The target was a bacterial heavy-metal-associated domain-containing protein.

Target sequence: MKENNISRYAEKKENALMETVVLKVSGMETEKDPKKVRRAAKQFEGVSKVTVNQETGEVEVGFEPPATLNVIKLAIEEEGFTVSE

Starting nanobody, numbered sequentially along the chain: QVQLQESGGGLVQAGGSLRLSCAAAGRTSGINEVGWFRQAPGKEREFVGTMILKLGLTYYADSVKGRFIISRDNAKNTVYLQMNSLKPEDTAVYYCAADEIIRLTSEEFRYWGQGTQVTVSS

In silico complex, binder last:
């Protein structure tokens, strides 16, 4: 009974979930701005992929815990860009 | 290239308060996060709380939320952990940790202090 409970607890340990989202980022006016956006997003453990399309403003971010979408968004906004959606 | 030193530990009765300090020296300008961890005897080290310095954003483990408060003094390169309503279960060696990468709850921090003992008697 106790052994089953310990085993079930260990089996309920959740795998990290990789998420991919596309953010709309405006304000990338200079050729250096995509690098600033990538750097801001990549400063978090768990961020594995950042692809910036400066022409459309689309920024694709792949991430897993401990990173969250909220902190990535806030970091990009701290650099002076506007993030929607 | 960064040295961290905790201070402020000691013996306190349950219900009491302590404030820990984490002083940073060396090439500190690139540090983006300071976290606090603790390790009780015979247990694995566990996350207590962290601050993302540039954003001023803090996160806490559920077991300390509402009782512990992280703050900073930029002029002194020091981060504090205010521990209120202490319980015997809070007894542990407390470590501060720092990194250029934001680790949040992860123990992957690059720089670690030596630890300071906090003992909460019932």
């Amino acid at each position: 009974m106790k052994e089953n409970n310990i085993s079930r607890y260990a089996e309920k340990k959740e795998n990290a979930l990789m998420e991919t989202v596309v953010l709309k980022v405006s304000g990338m006016e200079t050729e250096k701005d995509p690098k600033k956006v990538r750097r801001a997003a990549k400063q978090f453990e768990g961020v594995s992929k950042v692809t910036v399309n400066q022409e459309t403003g689309e920024v694709e971010v792949g991430f897993e815990p401990p990173a969250t979408l909220n902190v990535i968004k806030l970091a990009i906004e701290e650099e002076g860009f506007t993030v929607s959606e | 290239q960064v040295q961290l030193q905790e201070s402020g530990g000691g013996l306190v009765q349950a219900g009491g308060s302590l404030r820990l300090s984490c002083a940073a020296a060396g090439r500190t300008s690139g540090i983006n996060e300071v976290g606090w961890f603790r390790q009780a005897p015979g247990k694995e080290r566990e996350f207590v709380g962290t601050m993302i310095l540039k954003l001023g954003l803090t996160y806490y483990a559920d077991s300390v939320k509402g009782r512990f408060i992280i703050s900073r003094d930029n002029a002194k390169n020091t981060v504090y952990l205010q521990m209120n309503s202490l319980k015997p279960e809070d007894t542990a060696v407390y470590y501060c940790a720092a990194d250029e990468i934001i680790r949040l709850t992860s123990e992957e921090f690059r720089y670690w202090g030596q630890g300071t003992q906090v003992t909460v008697s019932s």

Binding was never measured; every structure and effect described here came from a prediction model.

## Mutant 1

The mutant Ile102Leu + Leu104Ser was classed as affinity-reducing in the prediction. In the binder's CDR3 loop, Ile102 had formed backbone hydrogen bonds with target Gln43 and Glu45 and packed against Gln43 and Phe44, while Leu104 rested on target Pro66. The mutant had no reliable pose, perhaps because small, polar serine covered the proline ring poorly. The starting sequence remained the working design.

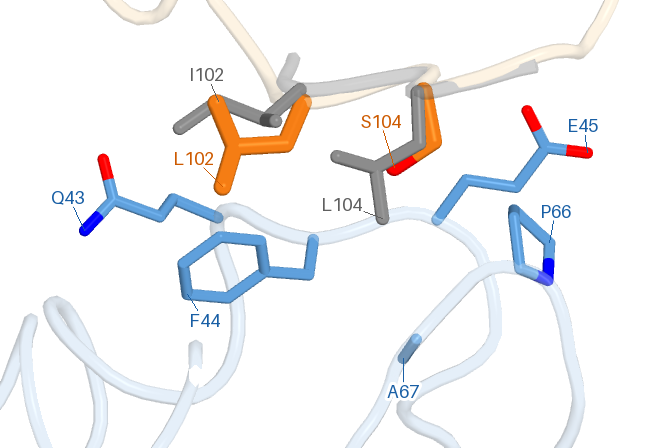
Ile102Leu + Leu104Ser overlaid on the earlier pose near target Gln43, Phe44, Glu45 and Pro66, with old side chains gray, new ones orange and target residues blue. Each close-up shows one of several predicted models, with close polar atoms joined by dashes; some don't hold up in repeat predictions, and the text doesn't count them.

## Mutant 2

With Leu104Tyr + Ser106His, predicted binding went down. Leu104 had lain against target Pro66, and Ser106 had hydrogen-bonded to target Glu45. Both replacements put rings into CDR3 where space may have been limited. The model could not place the mutant confidently, and it was dropped.

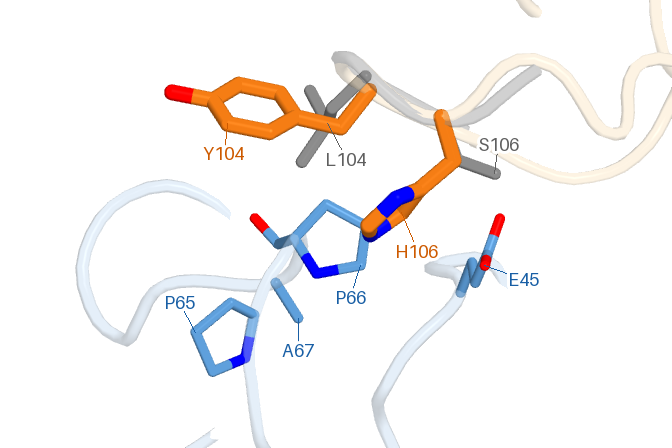
Leu104Tyr + Ser106His overlaid on the earlier pose near target Glu45 and Pro66.

## Mutant 3

Leu57Pro + Ile102Leu was flagged for a fall in computed affinity. Leu57, in CDR2, had only grazed target Val71 and Leu74, but proline restricts the backbone and could have distorted the loop. Leucine again altered the shape presented to target Phe44. No dependable complex emerged, and neither replacement was kept.

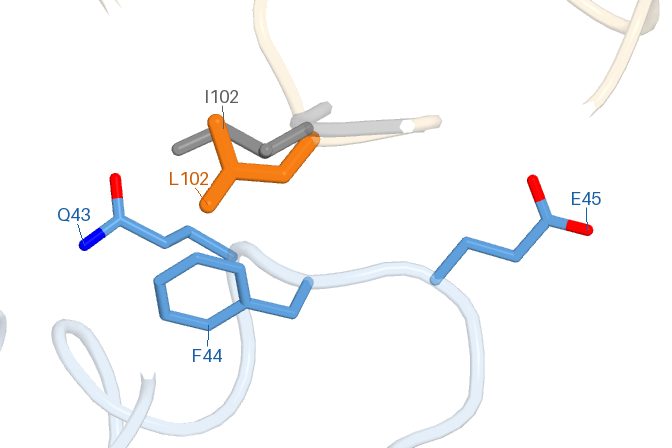
Ile102Leu overlaid on the earlier pose near target Gln43, Phe44 and Glu45.

## Mutant 4

After Glu33Thr + Thr105Asp + Glu108Lys, the predicted affinity was lower. Glu33, in CDR1, had no stable contact, while Thr105 and Glu108, in CDR3, only brushed target Pro66 and Glu45, respectively. Such marginal contacts did not explain why the pose became uncertain. The working design was unchanged.

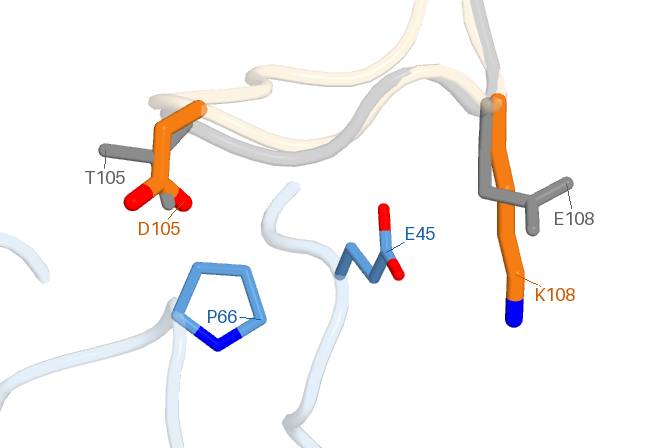
Thr105Asp + Glu108Lys overlaid on the earlier pose near target Pro66 and Glu45.

## Mutant 5

The mutant Asn32Asp + Glu108Lys fell in the affinity-reducing class by prediction. Asn32, in CDR1, had lightly touched target Gln43. Lysine at 108 might have been expected to attract target Glu45, yet the pair gave no trustworthy pose and was discarded. Charge complementarity at one position was not enough.

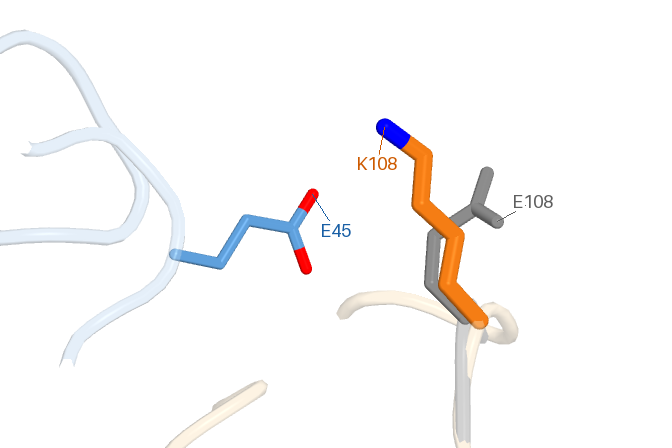
Glu108Lys overlaid on the earlier pose beside target Glu45.

## Mutant 6

With Lys54Asp + Ile102Phe, modelled binding declined. Lys54, in CDR2, had packed against target Glu78 and formed a salt bridge with Glu79, so aspartate would probably have been repelled there. Phenylalanine also added bulk near target Gln43 and Phe44. The mutant lacked a credible pose and was set aside.

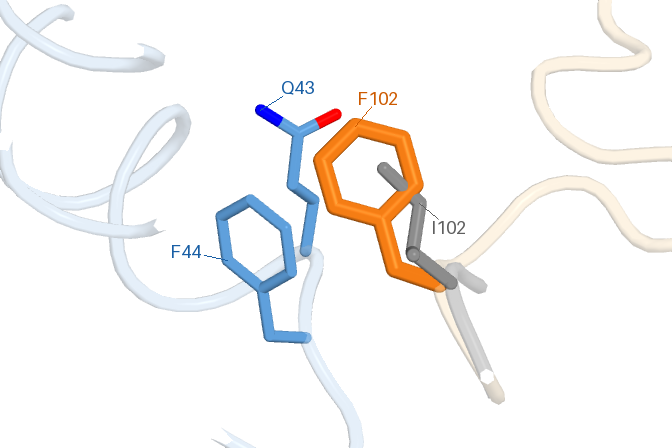
Ile102Phe near target Gln43 and Phe44.

## Mutant 7

Ile102Lys + Glu108His drew a downward flag for predicted affinity. A flexible, charged chain replaced the isoleucine against target Phe44, plausibly a poor partner for that nonpolar ring, and histidine replaced the glutamate near target Glu45. The binder's placement was unresolved, and the working design stood.

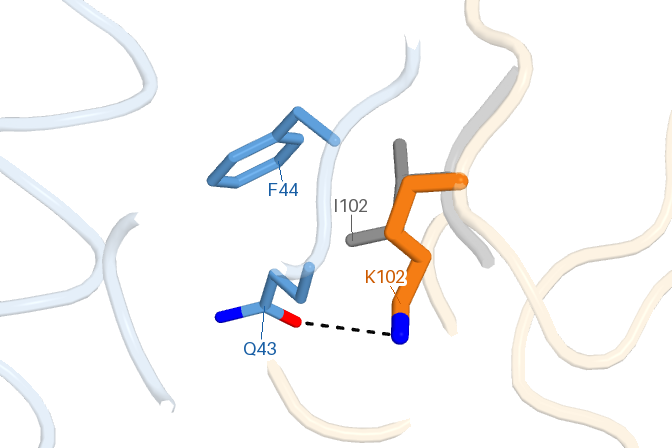
Ile102Lys near target Gln43 and Phe44.

## Mutant 8

After Leu55Ala + Tyr59Glu, the expected affinity was lower. Both CDR2 residues had lain against a target helix, Leu55 on Leu74 and Glu78, and Tyr59 on Val71. Alanine offered less nonpolar surface, and glutamate put a charge near the valine. Either could account for the uncertain pose, and neither was retained.

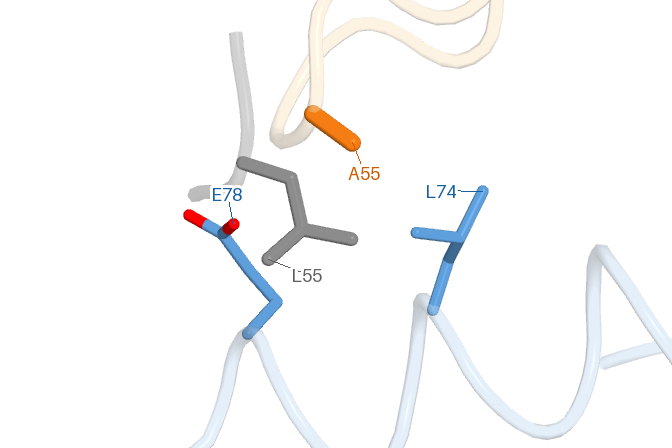
Leu55Ala near target Leu74 and Glu78.

## Mutant 9

The mutant Glu33Asp + Tyr59Ile was classed as affinity-enhancing in the prediction. Neither acid at position 33 held a steady contact, and Ile59 gave up the tyrosine's packing on target Val71. The contacts at these positions did not explain the gain, but they showed that the tyrosine was dispensable. This mutant became the working design.

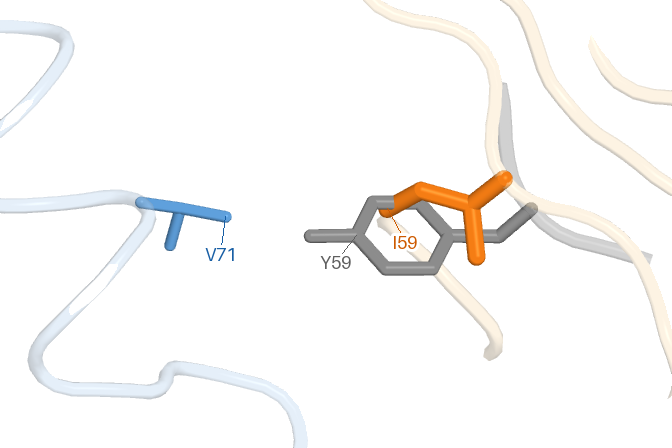
Tyr59Ile near target Val71.

## Mutant 10

With Ile101Leu + Arg103Pro + Leu104Phe, predicted binding went down sharply. In the working design, Ile101 and Arg103 packed against target Glu45, Arg103 also formed a salt bridge with it, and Leu104 now reached target Phe44, Pro66 and Val71. Proline removed the positive charge and may have bent CDR3, while phenylalanine may have crowded its site. With no reliable pose, the mutant was abandoned.

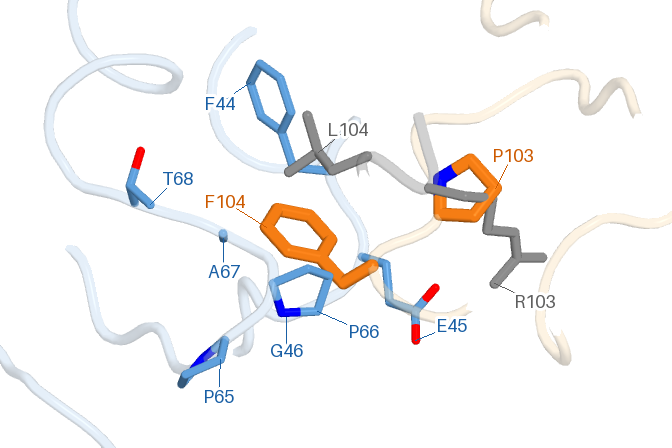
Arg103Pro + Leu104Phe overlaid on the earlier pose near target Phe44, Glu45 and Pro66.

## Mutant 11

Thr105Arg + Glu108Gly was flagged for reduced computed affinity. Thr105 had skimmed target Pro66, and Glu108 by now packed on target Glu45; neither new residue kept a steady contact. Binder Lys54 also lost its salt bridge with target Glu79, suggesting that CDR3 changes could shift the fit of CDR2. The replacements were not adopted.

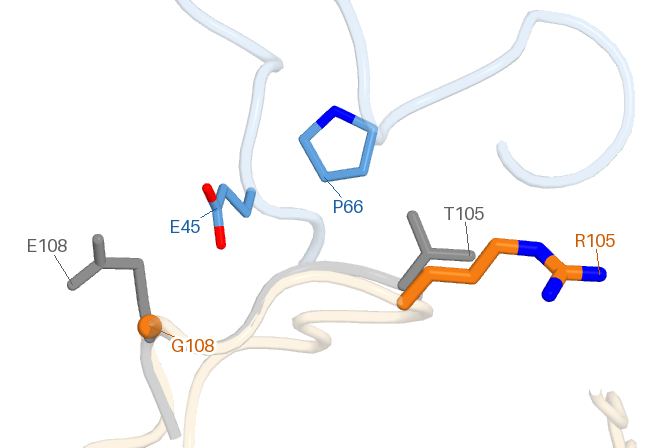
Thr105Arg + Glu108Gly near target Pro66 and Glu45.

## Mutant 12

After Asn32Lys + Glu108Asn, the predicted affinity was much higher. Lys32 packed against target Gln43, where the asparagine had no lasting contact in the working design. Asn108 preserved the packing on target Glu45 and added a hydrogen bond to it. Longer reach at 32 and a neutral hydrogen-bond donor facing the carboxylate may both have helped, although their effects were not separated. This became the working design.

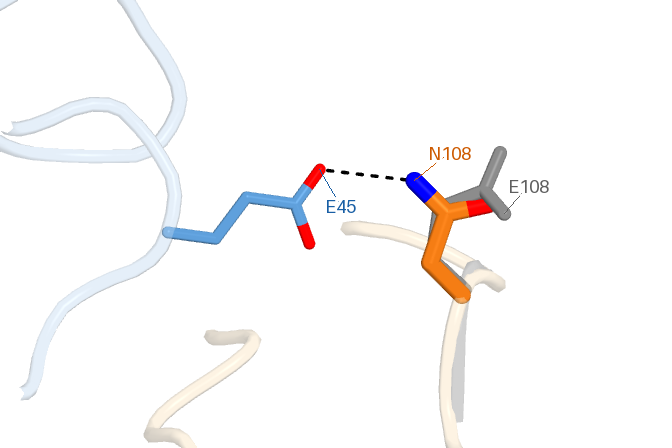
Glu108Asn beside target Glu45.

## Mutant 13

The mutant Leu55Arg + Ile102Val was classed as strongly affinity-reducing by the model. Arginine might have paired with target Glu78, but it removed the leucine that covered target Leu74. Valine shortened the side chain against target Gln43 and Phe44. Poorer nonpolar packing could explain the unresolved pose, and the mutant was dropped.

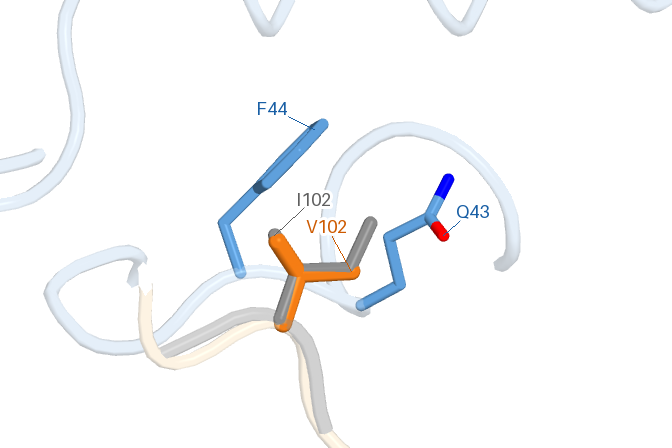
Ile102Val near target Gln43 and Phe44.

## Mutant 14

With Lys32Arg + Leu55Ser + Leu57Lys, modelled binding fell steeply. Arginine kept the charge near target Gln43 but changed the shape. The other replacements turned the CDR2 leucines polar beside target Val71 and Leu74, probably a poor match for that hydrophobic surface. No convincing complex formed, and the working design stayed.

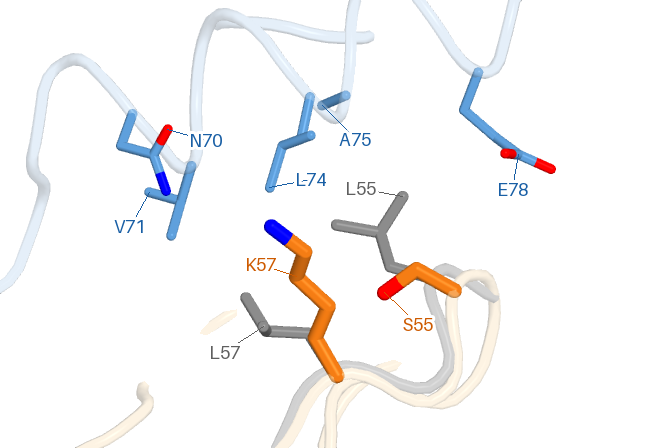
Leu55Ser + Leu57Lys overlaid on the earlier pose near target Val71, Leu74 and Glu78.

## Mutant 15

Glu100Thr + Leu104Ile + Thr105Asp was flagged for a rise in predicted affinity. In CDR3, position 100 had no stable contact before or after, and Asp105 grazed target Pro66 as threonine had. Ile104 kept Pro66 but gave up target Phe44 and Val71, while binder Ser106 began to pack on Pro66. The loop may have settled better around the proline, though no single replacement could be credited. All three were carried into the working design.

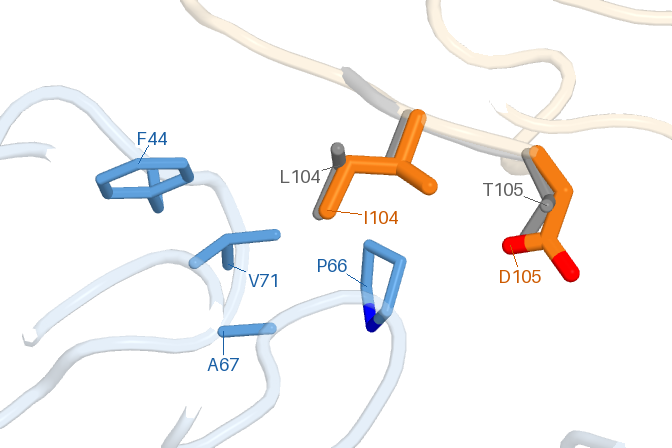
Leu104Ile + Thr105Asp near target Phe44, Pro66 and Val71.

## Mutant 16

After Lys54Arg + Ile102Val + Asp105Pro, the expected affinity was far lower. Arginine could in principle have preserved the salt bridge with target Glu79. However, valine again trimmed the side chain facing target Phe44, and proline constrained CDR3 near target Pro66. The uncertain pose left the cause open, and none was kept.

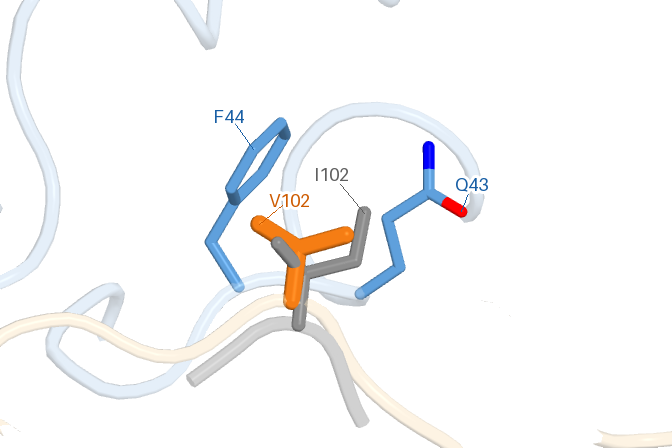
Ile102Val overlaid on the earlier pose near target Gln43 and Phe44.

## Mutant 17

The mutant Lys32Asp + Ile52Val + Asp105Val was classed as strongly affinity-reducing in the prediction. Ile52, in CDR2, had made only glancing contact with target Phe44 and Val71, as had Asp105 with Pro66. Lys32 had packed on target Gln43, which the shorter aspartate may have been unable to reach. The mutant could not be placed reliably and was discarded.

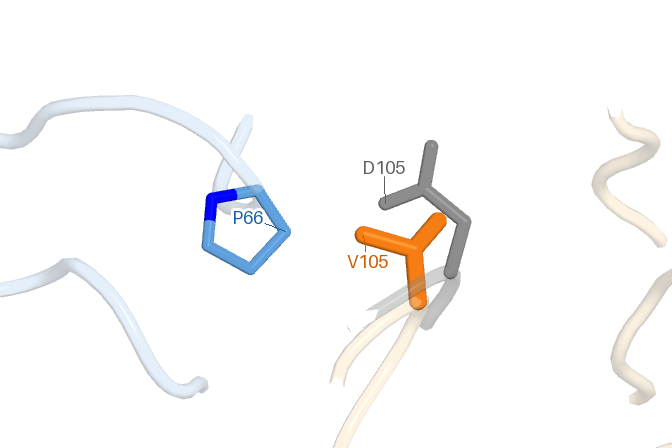
Asp105Val near target Pro66.

## Mutant 18

With Ile104Leu + Asp105Thr + Asn108Lys, predicted binding went down. Leu104 regained target Phe44 alongside Pro66, Thr105 still brushed Pro66, and Lys108 exchanged the hydrogen bond to target Glu45 for a salt bridge. Binder Ser106, however, lost its packing on Pro66. The attractive-looking new contacts may not have made up for a poorer loop fit, and the working design was retained.

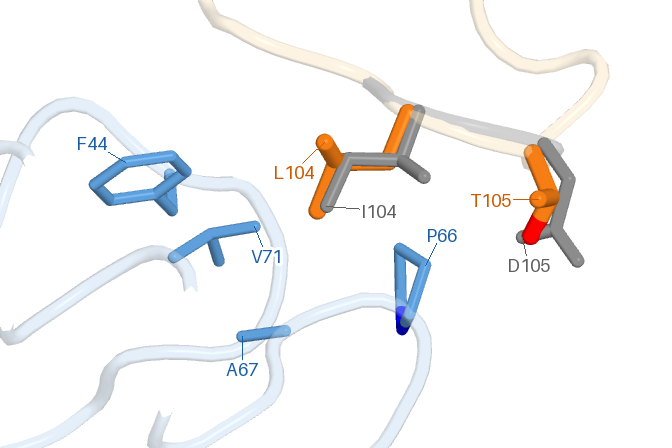
Ile104Leu + Asp105Thr near target Phe44 and Pro66.

## Mutant 19

Ile101Ala + Arg103Lys was flagged for a large drop in computed affinity. Both original residues had packed against target Glu45. Alanine removed most of one side chain, and lysine kept the charge but lacked the flat guanidinium group with which arginine grips a carboxylate. Either might have cost the mutant its dependable pose, and it was not taken forward.

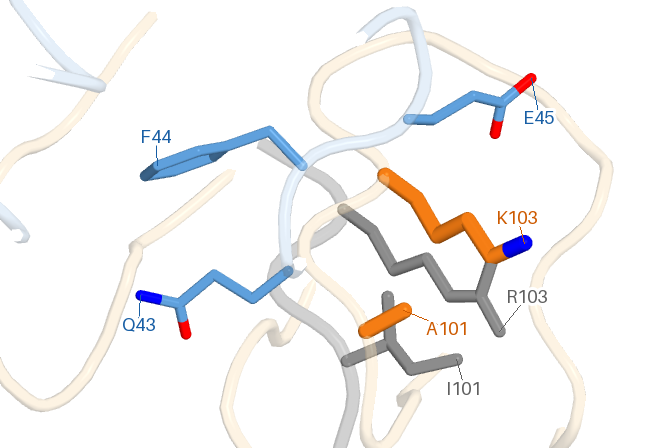
Ile101Ala + Arg103Lys near target Gln43, Phe44 and Glu45.

## The resulting design

The best design overall was mutant 15, which carried Asn32Lys + Glu33Asp + Tyr59Ile + Glu100Thr + Leu104Ile + Thr105Asp + Glu108Asn. Its predicted binding was far better than that of the starting nanobody, and its interface was modelled with confidence.

Final sequence: QVQLQESGGGLVQAGGSLRLSCAAAGRTSGIKDVGWFRQAPGKEREFVGTMILKLGLTIYADSVKGRFIISRDNAKNTVYLQMNSLKPEDTAVYYCAADTIIRIDSENFRYWGQGTQVTVSS

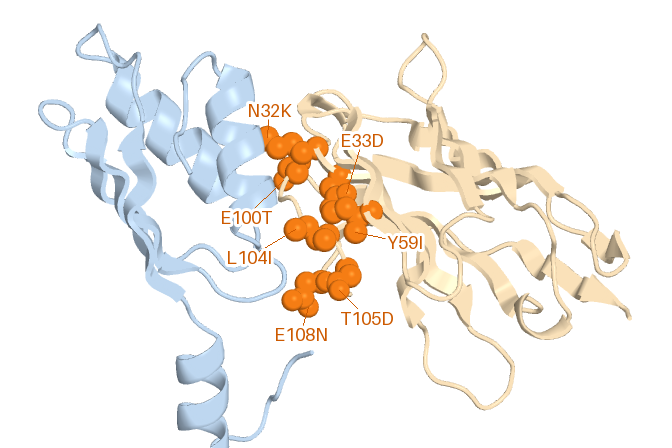
The whole final complex, with the target pale blue, the binder pale orange and side chains that differ from the start shown as orange spheres.

## What the predictions favored

The predictions favored a CDR3 fitted closely to target Gln43, Phe44 and Glu45. Binder Ile102 supplied backbone hydrogen bonds and branched nonpolar packing, and every mutant that replaced it fared worse. Target Glu45 was best served by packing from Ile101, a salt bridge from Arg103 and neutral hydrogen-bond donors at Ser106 and Asn108. Target Pro66 suited a medium-sized aliphatic residue at 104, supported by Ser106, while the long chain of binder Lys32 reached Gln43.

On the target helix, the models favored binder Lys54 against the acidic Glu78 and Glu79, and hydrophobic Leu55 over Leu74. An aromatic residue at binder position 59 was unnecessary.

The disfavored mutants included those with prolines in the contact loops, rings at 104 or 106, aspartate at 32 or 54, small or polar residues at 55, or lysine at 108 despite its complementary charge. Because replacements were always tested in combination, these preferences remained inferences about individual positions.